# Side-chain replacements in a nanobody against UPF0473 protein stu1961

Target, UPF0473 protein stu1961: MSHNHDHNHDHEVITLVDEQGNETLFEILLTIDGREEFGKNYVLLVPAGAEEDADGEIEIQAYSFTENEDGTEGDLQPIPEDSDAEWDMIEEVFNSFIDEN

Starting nanobody, numbered sequentially along the chain: EVQLLESGGGEVQPGGSLRLSCAASGFIFSYNQMSWYRQAPGKQREWVSVIYFLGGTNYAESVKGRFTISRDNAKNTLYLQMSSLRAEDTAVYYCAKIDNFDKDTRSVRPGYWGQGTLVTVKP

This is the structural model for those sequences.
């Protein structure tokens, strides 16, 4: 169960369930190999459907995960809001992704 | 550098149709979220439609069922097909590309704009 679809990682869809049980579909935009620096990997998610309002602002979801002992991907974990180094890395990688030609 | 150039505006009668185009360069077009906005005289700019990173679309309620956003990745061009036009659709229409992701808000928002193309629906 490879998270190593081509590095564009387009077209994979996952469902996130909030605390109230509401399901929202997201598409995996990209994954980040953070094993050397942080000991974990990351996934960036974008909404698969129409969730944003009239401002055009859209929240980008980011989670970490590690590989289980059997080689499967572990559960997505939140990234602490005060983990400045992780968030700085995510910002830099995402912005390079959307601006790189 | 990011460049966005809208075209296809003009005058049309109520009930008519127009197709707007936005020629884009300076970024990876097929990955990026792209949007249409419009600004009528004396009003604030308002969102019209979006095509998300991987192809999903959404529309403002006022245009749903009448407007269709699409793109042609081979031509680096975003489109807005407008039909059943009304006087209220008169505006300058802008193509937009998202700005940088902001880790503090965990979001993206439009940050690059074209010069706009005028659509006039006669009363």
């Amino acid at each position: 169960m490879s998270h190593n679809h081509d590095h564009n990682h387009d077209h994979e869809v996952i469902t996130l369930v909030d605390e109230q049980g509401n399901e929202t579909l997201f598409e995996i935009l990209l994954t980040i190999d953070g094993r050397e620096e942080f000991g974990k990997n990351y996934v960036l998610l974008v909404p698969a459907g129409a969730e944003e309002d009239a401002d055009g602002e859209i929240e980008i979801q980011a989670y970490s995960f590690t590989e289980n002992e059997d080689g499967t991907e572990g559960d997505l974990q939140p990234i602490p809001e005060d983990s400045d180094a992780e968030w700085d890395m995510i910002e830099e990688v995402f912005n390079s992704f959307i601006d790189e030609n | 550098e990011v460049q966005l150039l809208e075209s296809g505006g003009g005058e049309v009668q109520p009930g008519g149709s127009l197709r707007l185009s936005c020629a884009a360069s300076g970024f990876i077009f097929s990955y990026n979220q792209m949007s249409w906005y419009r600004q009528a005289p004396g009003k604030q700019r308002e969102w019209v439609s979006v095509i998300y990173f991987l192809g999903g679309t959404n529309y403002a309620e006022s245009v749903k069922g009448r407007f269709t956003i699409s793109r042609d990745n081979a031509k680096n061009t975003l489109y807005l097909q407008m039909s059943s036009l009304r006087a209220e659709d008169t505006a300058v229409y802008y193509c937009a590309k998202i700005d940088n992701f902001d880790k503090d808000t965990r979001s993206v928002r439009p940050g690059y704009w074209g010069q706009g193309t005028l659509v006039t629906v006669k009363p």

All structures and outcomes below were predicted by computer, and none was measured in an experiment.

## 1. Q33I

The first variant replaced Gln33, in the binder's CDR1, with isoleucine. The starting design could not be placed reliably on the target, so the glutamine's contacts were unknown.

Predicted affinity improved, and Q33I became the incumbent, the design on which further variants were built. Ile33 lightly touched target Leu29 and Ile58. A nonpolar side chain probably suited these hydrophobic neighbours better than an amide, which needs hydrogen-bond partners when shielded from water.

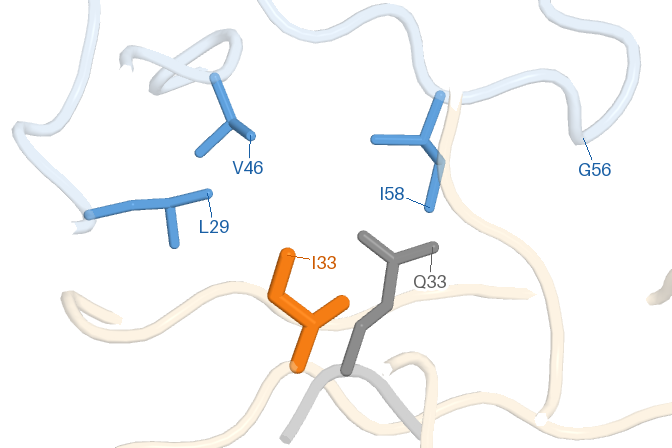
Q33I, with the old side chain in gray, the new one in orange, and target Leu29, Val46, Gly56 and Ile58 in blue. Here and below, any dashes link polar atoms that lie close in one sampled model; the discussion ignores those that don't recur across predictions.

## 2. G55Y

Binder Gly55, in CDR2, had no consistent contact with the target and was changed to tyrosine.

The G55Y replacement was neutral for predicted affinity and was not kept. The ring only grazed target Val13 and Glu27, perhaps burying too little surface to matter. Elsewhere, binder Arg106 gained a salt bridge to target Glu81, while binder Lys97 lost a hydrogen bond to the backbone of target Ile98.

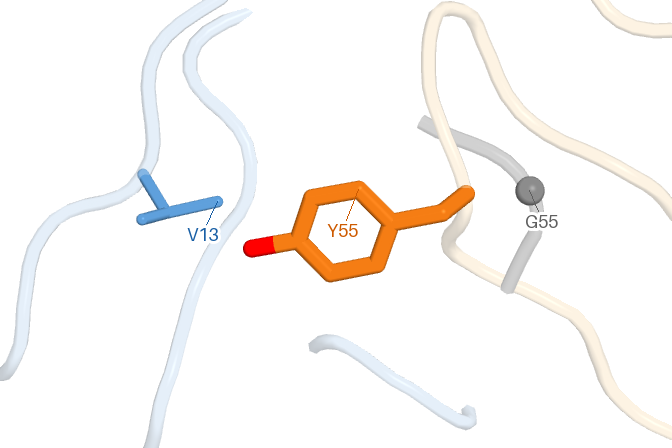
G55Y beside target Val13.

## 3. R106Y

In CDR3, tyrosine replaced binder Arg106, which had made a backbone-to-backbone hydrogen bond with target Ile60 and rested against target Trp87.

Relative to the incumbent, R106Y greatly weakened the predicted association and was dropped. No reliable binding arrangement remained to inspect. A long, positive side chain plausibly suited this acidic target, and a rigid, neutral ring may also have disturbed the backbone pairing.

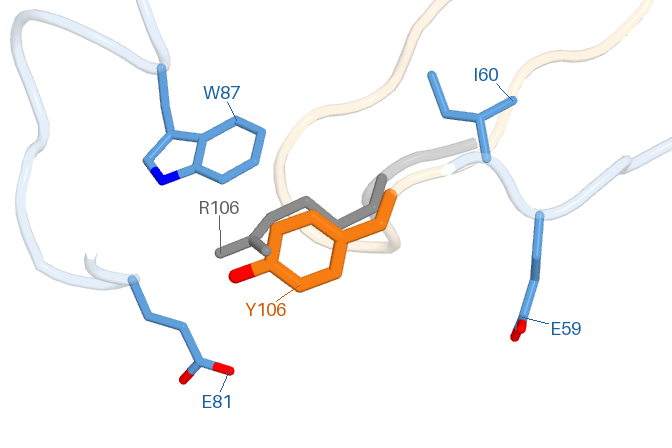
R106Y with target Glu59, Ile60, Glu81 and Trp87.

## 4. Y52N

Binder Tyr52, in CDR2, lay against target Val46 and Ile58. This variant put asparagine there.

Predicted affinity worsened sharply with Y52N, and the incumbent stayed. The variant could not be positioned with confidence. The small, polar amide presumably failed to cover the hydrophobic surface that the ring had occupied.

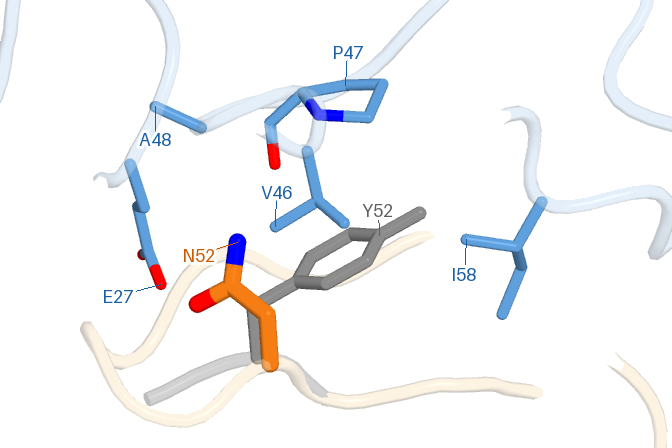
Y52N laid onto the earlier design's pose, with target Glu27, Val46, Pro47, Ala48 and Ile58.

## 5. L54G+I98Y

Glycine replaced binder Leu54 in CDR2, and tyrosine replaced binder Ile98 in CDR3. The leucine had contacted target His11 and Glu27, hydrogen-bonding to the latter through its backbone. The isoleucine had only brushed target Ile58.

The L54G+I98Y pair enhanced predicted affinity and joined Q33I in the incumbent. Tyr98 settled against target Gly56 and Ile58 and hydrogen-bonded to that glycine's backbone. Gly54 made only faint contact with target Asp10 and His11, and binder Lys97 lost its hydrogen bond to the backbone of target Ile98. The tyrosine's longer reach and hydroxyl offered a plausible explanation, but neither replacement was tried alone, so neither could be credited.

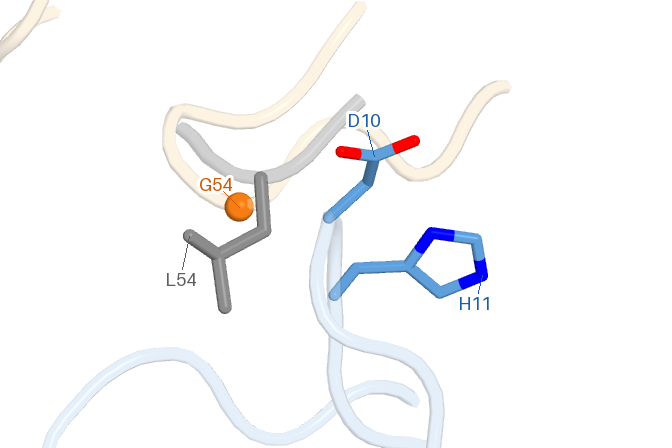
L54G near target Asp10 and His11, with the old binder laid onto the new pose.

## 6. V108R

Binder Val108, in CDR3, sat among target Ile58, Ile60 and Phe94, its backbone hydrogen-bonded to that of Ile58. It was changed to arginine.

Compared with the incumbent, V108R severely weakened the modelled association, so valine stayed. No dependable pose emerged. A long, charged side chain was probably hard to accommodate in this hydrophobic cluster without pulling the paired backbones apart.

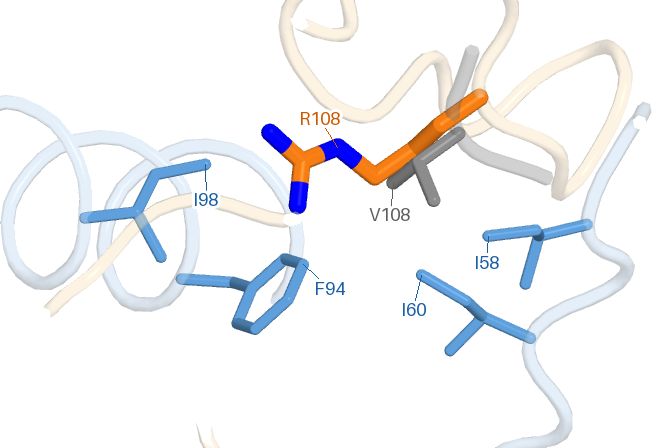
V108R with target Ile58, Ile60, Phe94 and Ile98.

## 7. Y31N

Asparagine replaced binder Tyr31, a CDR1 residue that had leaned on target Phe97.

Predicted affinity improved, and Y31N was carried forward. Asn31 kept the contact with Phe97 and added a hydrogen bond to its backbone, although binder Lys97 lost a salt bridge to target Asp99. The short amide seemed well placed to reach a backbone group that the longer tyrosine had not engaged.

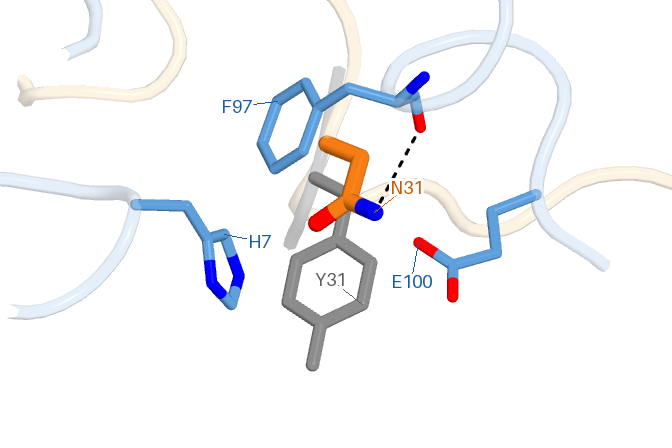
Y31N with target His7, Phe97 and Glu100.

## 8. Y52W

In the new incumbent, binder Tyr52 covered target Leu29, Val46 and Ile58. This variant enlarged it to tryptophan.

The Y52W replacement reduced predicted affinity and was set aside. Trp52 touched the same residues, so the contacts did not explain the loss. The bulkier ring system may have fitted the space less comfortably.

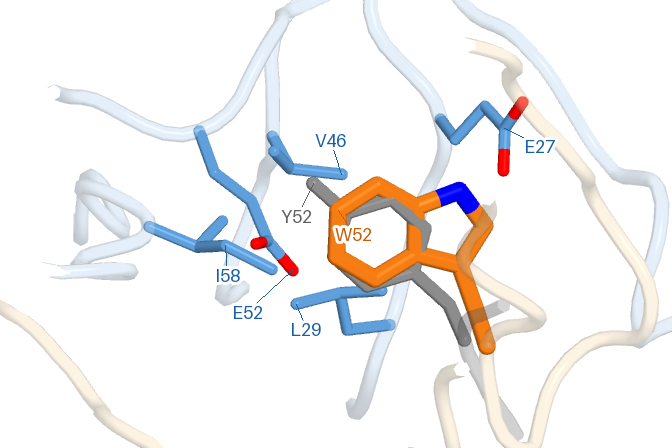
Y52W with target Glu27, Leu29, Val46, Glu52 and Ile58.

## 9. N100Q

Binder Asn100, in CDR3, rested on Asn95 in a target helix. Glutamine lengthened the side chain by one carbon.

Relative to the incumbent, N100Q did not appreciably alter the predicted association and was not adopted. Gln100 still met target Asn95, reached target Ile98 and hydrogen-bonded to target Asp99. The added contacts may only have offset the cost of restraining a more flexible side chain.

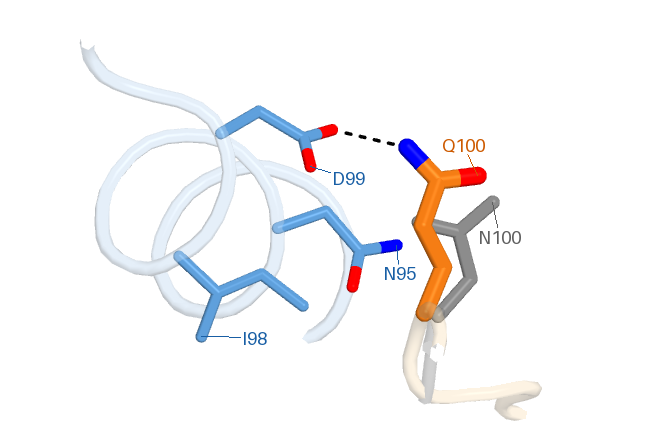
N100Q beside target Asn95, Ile98 and Asp99.

## 10. G56S+N100Y

Serine replaced binder Gly56 in CDR2, whose backbone had hydrogen-bonded to target Glu27. Tyrosine replaced binder Asn100, the neighbour of target Asn95.

Predicted affinity was roughly maintained with G56S+N100Y, and the incumbent stood. Ser56 also hydrogen-bonded to Glu27. Tyr100 spread across target Asn95, Ile98 and Asp99, with a hydrogen bond to the aspartate. Such bonds may simply have replaced bonds to water, though opposing effects of the two replacements could not be excluded.

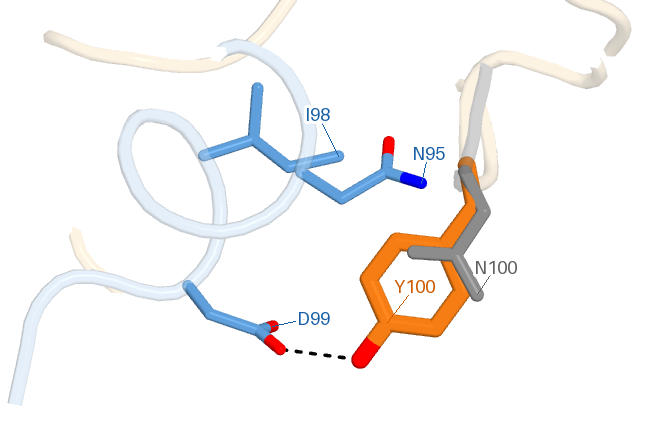
N100Y beside target Asn95, Ile98 and Asp99.

## 11. Y52V

Valine, small and nonpolar, took the place of binder Tyr52, which had spanned target Leu29, Val46 and Ile58.

The Y52V replacement lowered predicted affinity and was rejected. Val52 contacted target Glu27 and Leu29 but no longer met Val46 or Ile58. Hydrophobic character was apparently insufficient without the length to reach across the patch.

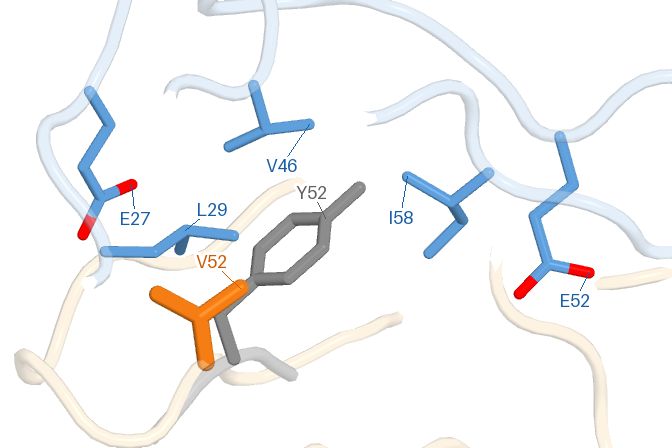
Y52V with target Glu27, Leu29, Val46, Glu52 and Ile58.

## 12. N31L

Binder Asn31, which touched target Phe97 and hydrogen-bonded to its backbone, was changed to leucine.

Against the incumbent, N31L weakened the computed association, so asparagine stayed. Leu31 still lay against Phe97, but the hydrogen bond was gone. Leucine is close to asparagine in size, which suggested that the amide's earlier advantage over tyrosine came from that bond more than from reduced bulk.

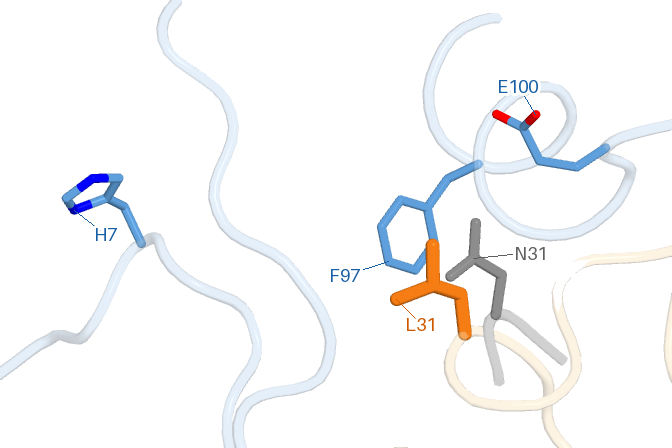
N31L with target His7, Phe97 and Glu100.

## 13. N58D

Aspartate replaced binder Asn58, a CDR2 residue that skimmed Gly49, Ala50 and Glu51 in a target loop.

Predicted affinity held about steady with N58D, which was not retained. Asp58 contacted target Gly49 and hydrogen-bonded to its backbone, while binder Tyr37, in the framework, lost its bond to the backbone of target Asp55. The gain and the loss along this loop may have cancelled.

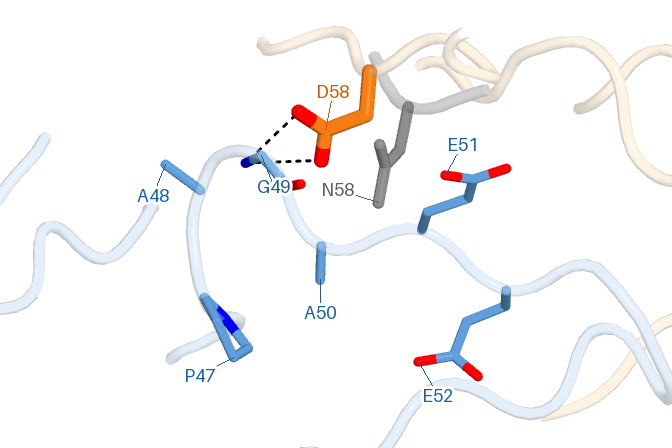
N58D alongside the target stretch from Pro47 to Glu52.

## 14. Y52T

This variant exchanged binder Tyr52, seated on target Leu29, Val46 and Ile58, for threonine.

The Y52T replacement reduced modelled affinity, and tyrosine remained. Thr52 left the hydrophobic patch to contact and hydrogen-bond with target Glu27, which also gained a bond from the backbone of binder Gly54. Binder Lys97 regained its hydrogen bond to the target Ile98 backbone and its salt bridge to target Asp99.

However, binder Tyr37 and Tyr98 lost their bonds to the target backbone at Asp55 and Gly56, and binder Phe53 lost contact with target Phe94. The new polar contacts apparently could not compensate. With asparagine, tryptophan, valine and threonine all faring worse, the site seemed to prefer a ring of tyrosine's size.

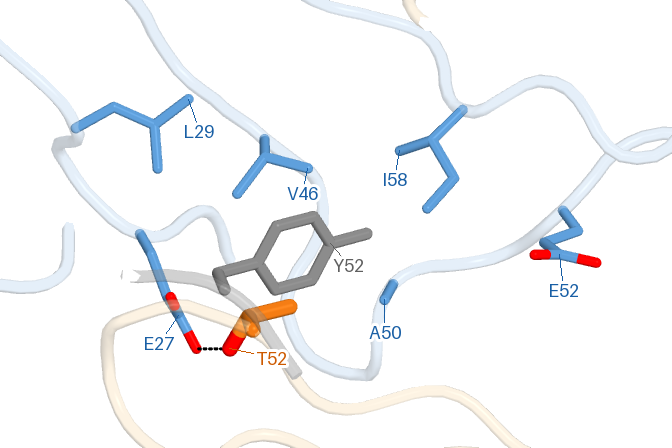
Y52T with target Glu27, Leu29, Val46, Ala50, Glu52 and Ile58.

## 15. N100D

Binder Asn100, lying against target Asn95, became aspartate, which has a similar shape but a negative charge.

Relative to the incumbent, N100D left the predicted association essentially unchanged and was not kept. Asp100 maintained the contact with Asn95 and sat near the like charge of target Asp99. Water may have screened the repulsion, consistent with the tolerance already seen at this position.

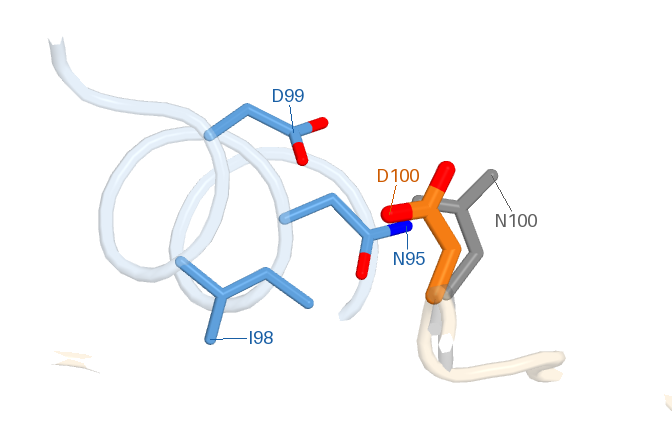
N100D beside target Asn95, Ile98 and Asp99.

## 16. G26V+S107G

Valine replaced binder Gly26 in CDR1, which had no lasting target contact. Glycine replaced binder Ser107 in CDR3, which had touched and hydrogen-bonded to target Glu57.

Predicted affinity worsened with G26V+S107G, and the pair was discarded. Val26 just reached target Asn101, and Gly107 made only glancing contacts from target Glu57 to Ile60. Binder Tyr37, Gly56 and Tyr98 lost hydrogen bonds, while binder Asn31 and Thr105 gained them with target Glu100 and Glu57, respectively. Removing the serine may have loosened CDR3, or valine may have strained CDR1; the two effects could not be separated.

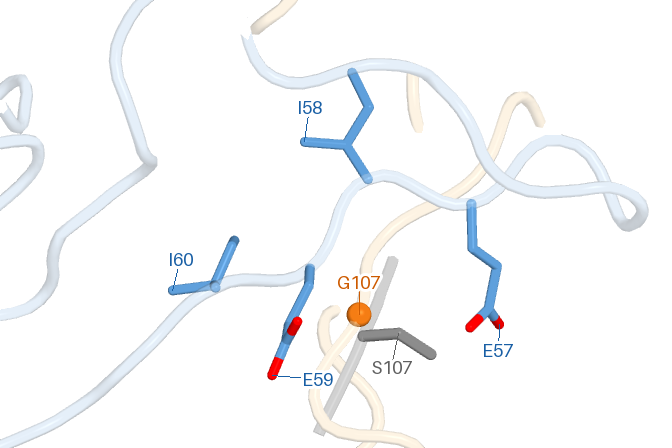
S107G with target Glu57, Ile58, Glu59 and Ile60.

## 17. S107R

Binder Ser107, the hydrogen-bond partner of target Glu57, was next changed on its own to arginine.

The S107R replacement was about neutral for predicted affinity and was not carried forward. Arg107 gave up Glu57, formed a salt bridge with target Asp53 and lay along target Ile58 and Glu59. Binder Asn58 also gained a hydrogen bond to target Glu52. Trading one acidic partner for another seemed to bring little net benefit.

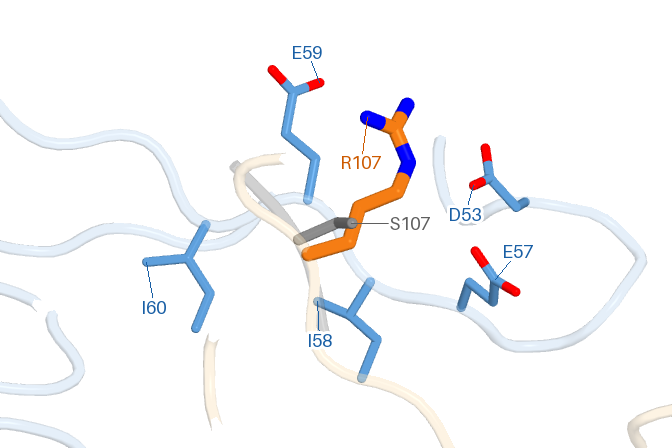
S107R with target Asp53, Glu57, Ile58, Glu59 and Ile60.

## 18. F101L

Leucine replaced binder Phe101 in CDR3. The ring had nestled against target Ile60, Glu91 and Phe94, while its backbone hydrogen-bonded to target Asn95.

Compared with the incumbent, F101L made little difference to the expected association, and phenylalanine stayed. Leu101 kept the hydrogen bond and contacted target Ile60, Ile90 and Phe94. Binder Trp47 and Phe53 picked up contacts with target Ala54 and Leu30, respectively. Hydrophobic bulk appeared sufficient here, even without an aromatic ring.

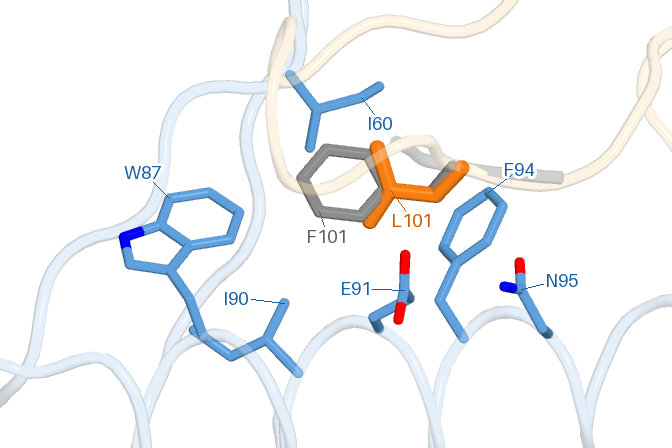
F101L among target Ile60, Trp87, Ile90, Glu91, Phe94 and Asn95.

## 19. N32D+G55H

Aspartate replaced binder Asn32 in CDR1, which had hydrogen-bonded to the backbone of target Ile98. Histidine replaced binder Gly55, which in this incumbent brushed target His11 and Glu27.

Predicted affinity worsened with N32D+G55H, leaving the incumbent in place. Asp32 lost the hydrogen bond and only grazed Ile98, while His55 scarcely met His11. Binder Tyr37 lost its bond to the target Asp55 backbone. Binder Asn31 gained a hydrogen bond to target Glu100, and binder Phe53 and Pro110 gained contacts with target Ile98 and Gly56, respectively. Aspartate cannot donate a hydrogen bond to a backbone carbonyl as asparagine can, which may have contributed, but the histidine could have shared responsibility.

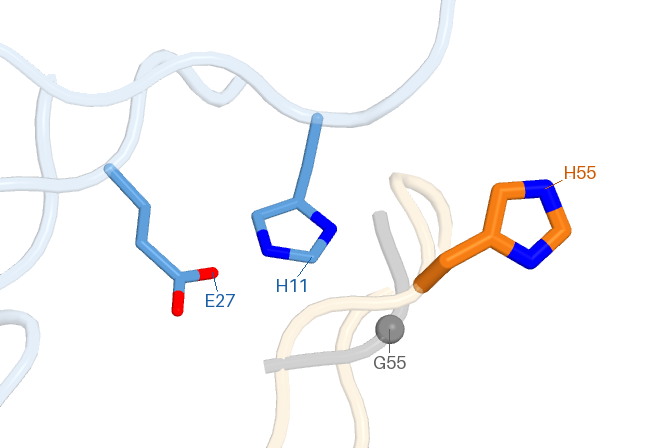
G55H near target His11 and Glu27.

## The best design and what the predictions favor

The best design of the series carried Y31N+Q33I+L54G+I98Y: EVQLLESGGGEVQPGGSLRLSCAASGFIFSNNIMSWYRQAPGKQREWVSVIYFGGGTNYAESVKGRFTISRDNAKNTLYLQMSSLRAEDTAVYYCAKYDNFDKDTRSVRPGYWGQGTLVTVKP

Its predicted binding was far better than that of the start, and its interface was modelled with moderate confidence.

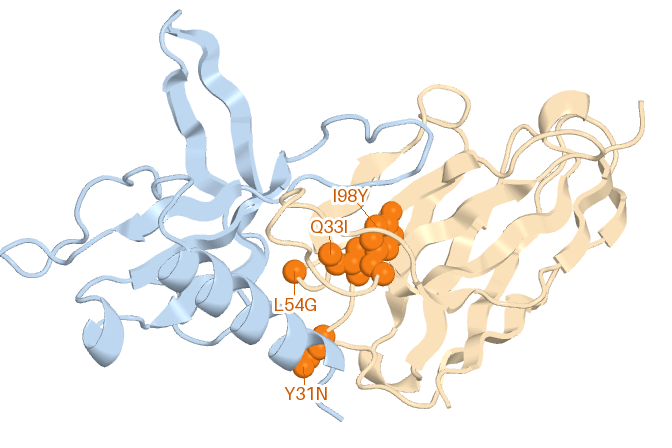
The whole final complex, with the target in pale blue, the binder in pale orange and the side chains that differ from the start as orange spheres.

The predictions favor a binder that covers the target's hydrophobic surfaces with well-fitted side chains. Tyrosine was preferred at binder position 52, over target Leu29, Val46 and Ile58, with nonpolar Ile33 nearby. Compact Val108 suited the cluster of target Ile58, Ile60 and Phe94, and either phenylalanine or leucine served at binder position 101. Binder Tyr98 also covered target Ile58, although its benefit was seen only together with Gly54.

Around this core, the predictions favor hydrogen bonds to the target's backbone. Binder Asn31 and Asn32 supplied short amides to target Phe97 and Ile98, while binder Arg106 and Val108 paired their backbones with target Ile60 and Ile58. Positive side chains in CDR3 matched the acidic surface: binder Lys103, Arg106 and Arg109 formed salt bridges with target Asp88, Glu81 and Glu57, respectively, though only Arg106 was varied.

The predictions argue most strongly against asparagine at binder position 52, tyrosine at 106 and arginine at 108. They also disfavor shrinking or enlarging Tyr52 and removing the amide of Asn31. Extra polar contacts at binder positions 58, 100 and 107 brought no clear predicted gain, so preserving the hydrophobic fit and the existing backbone bonds appears to matter more than adding contacts around them.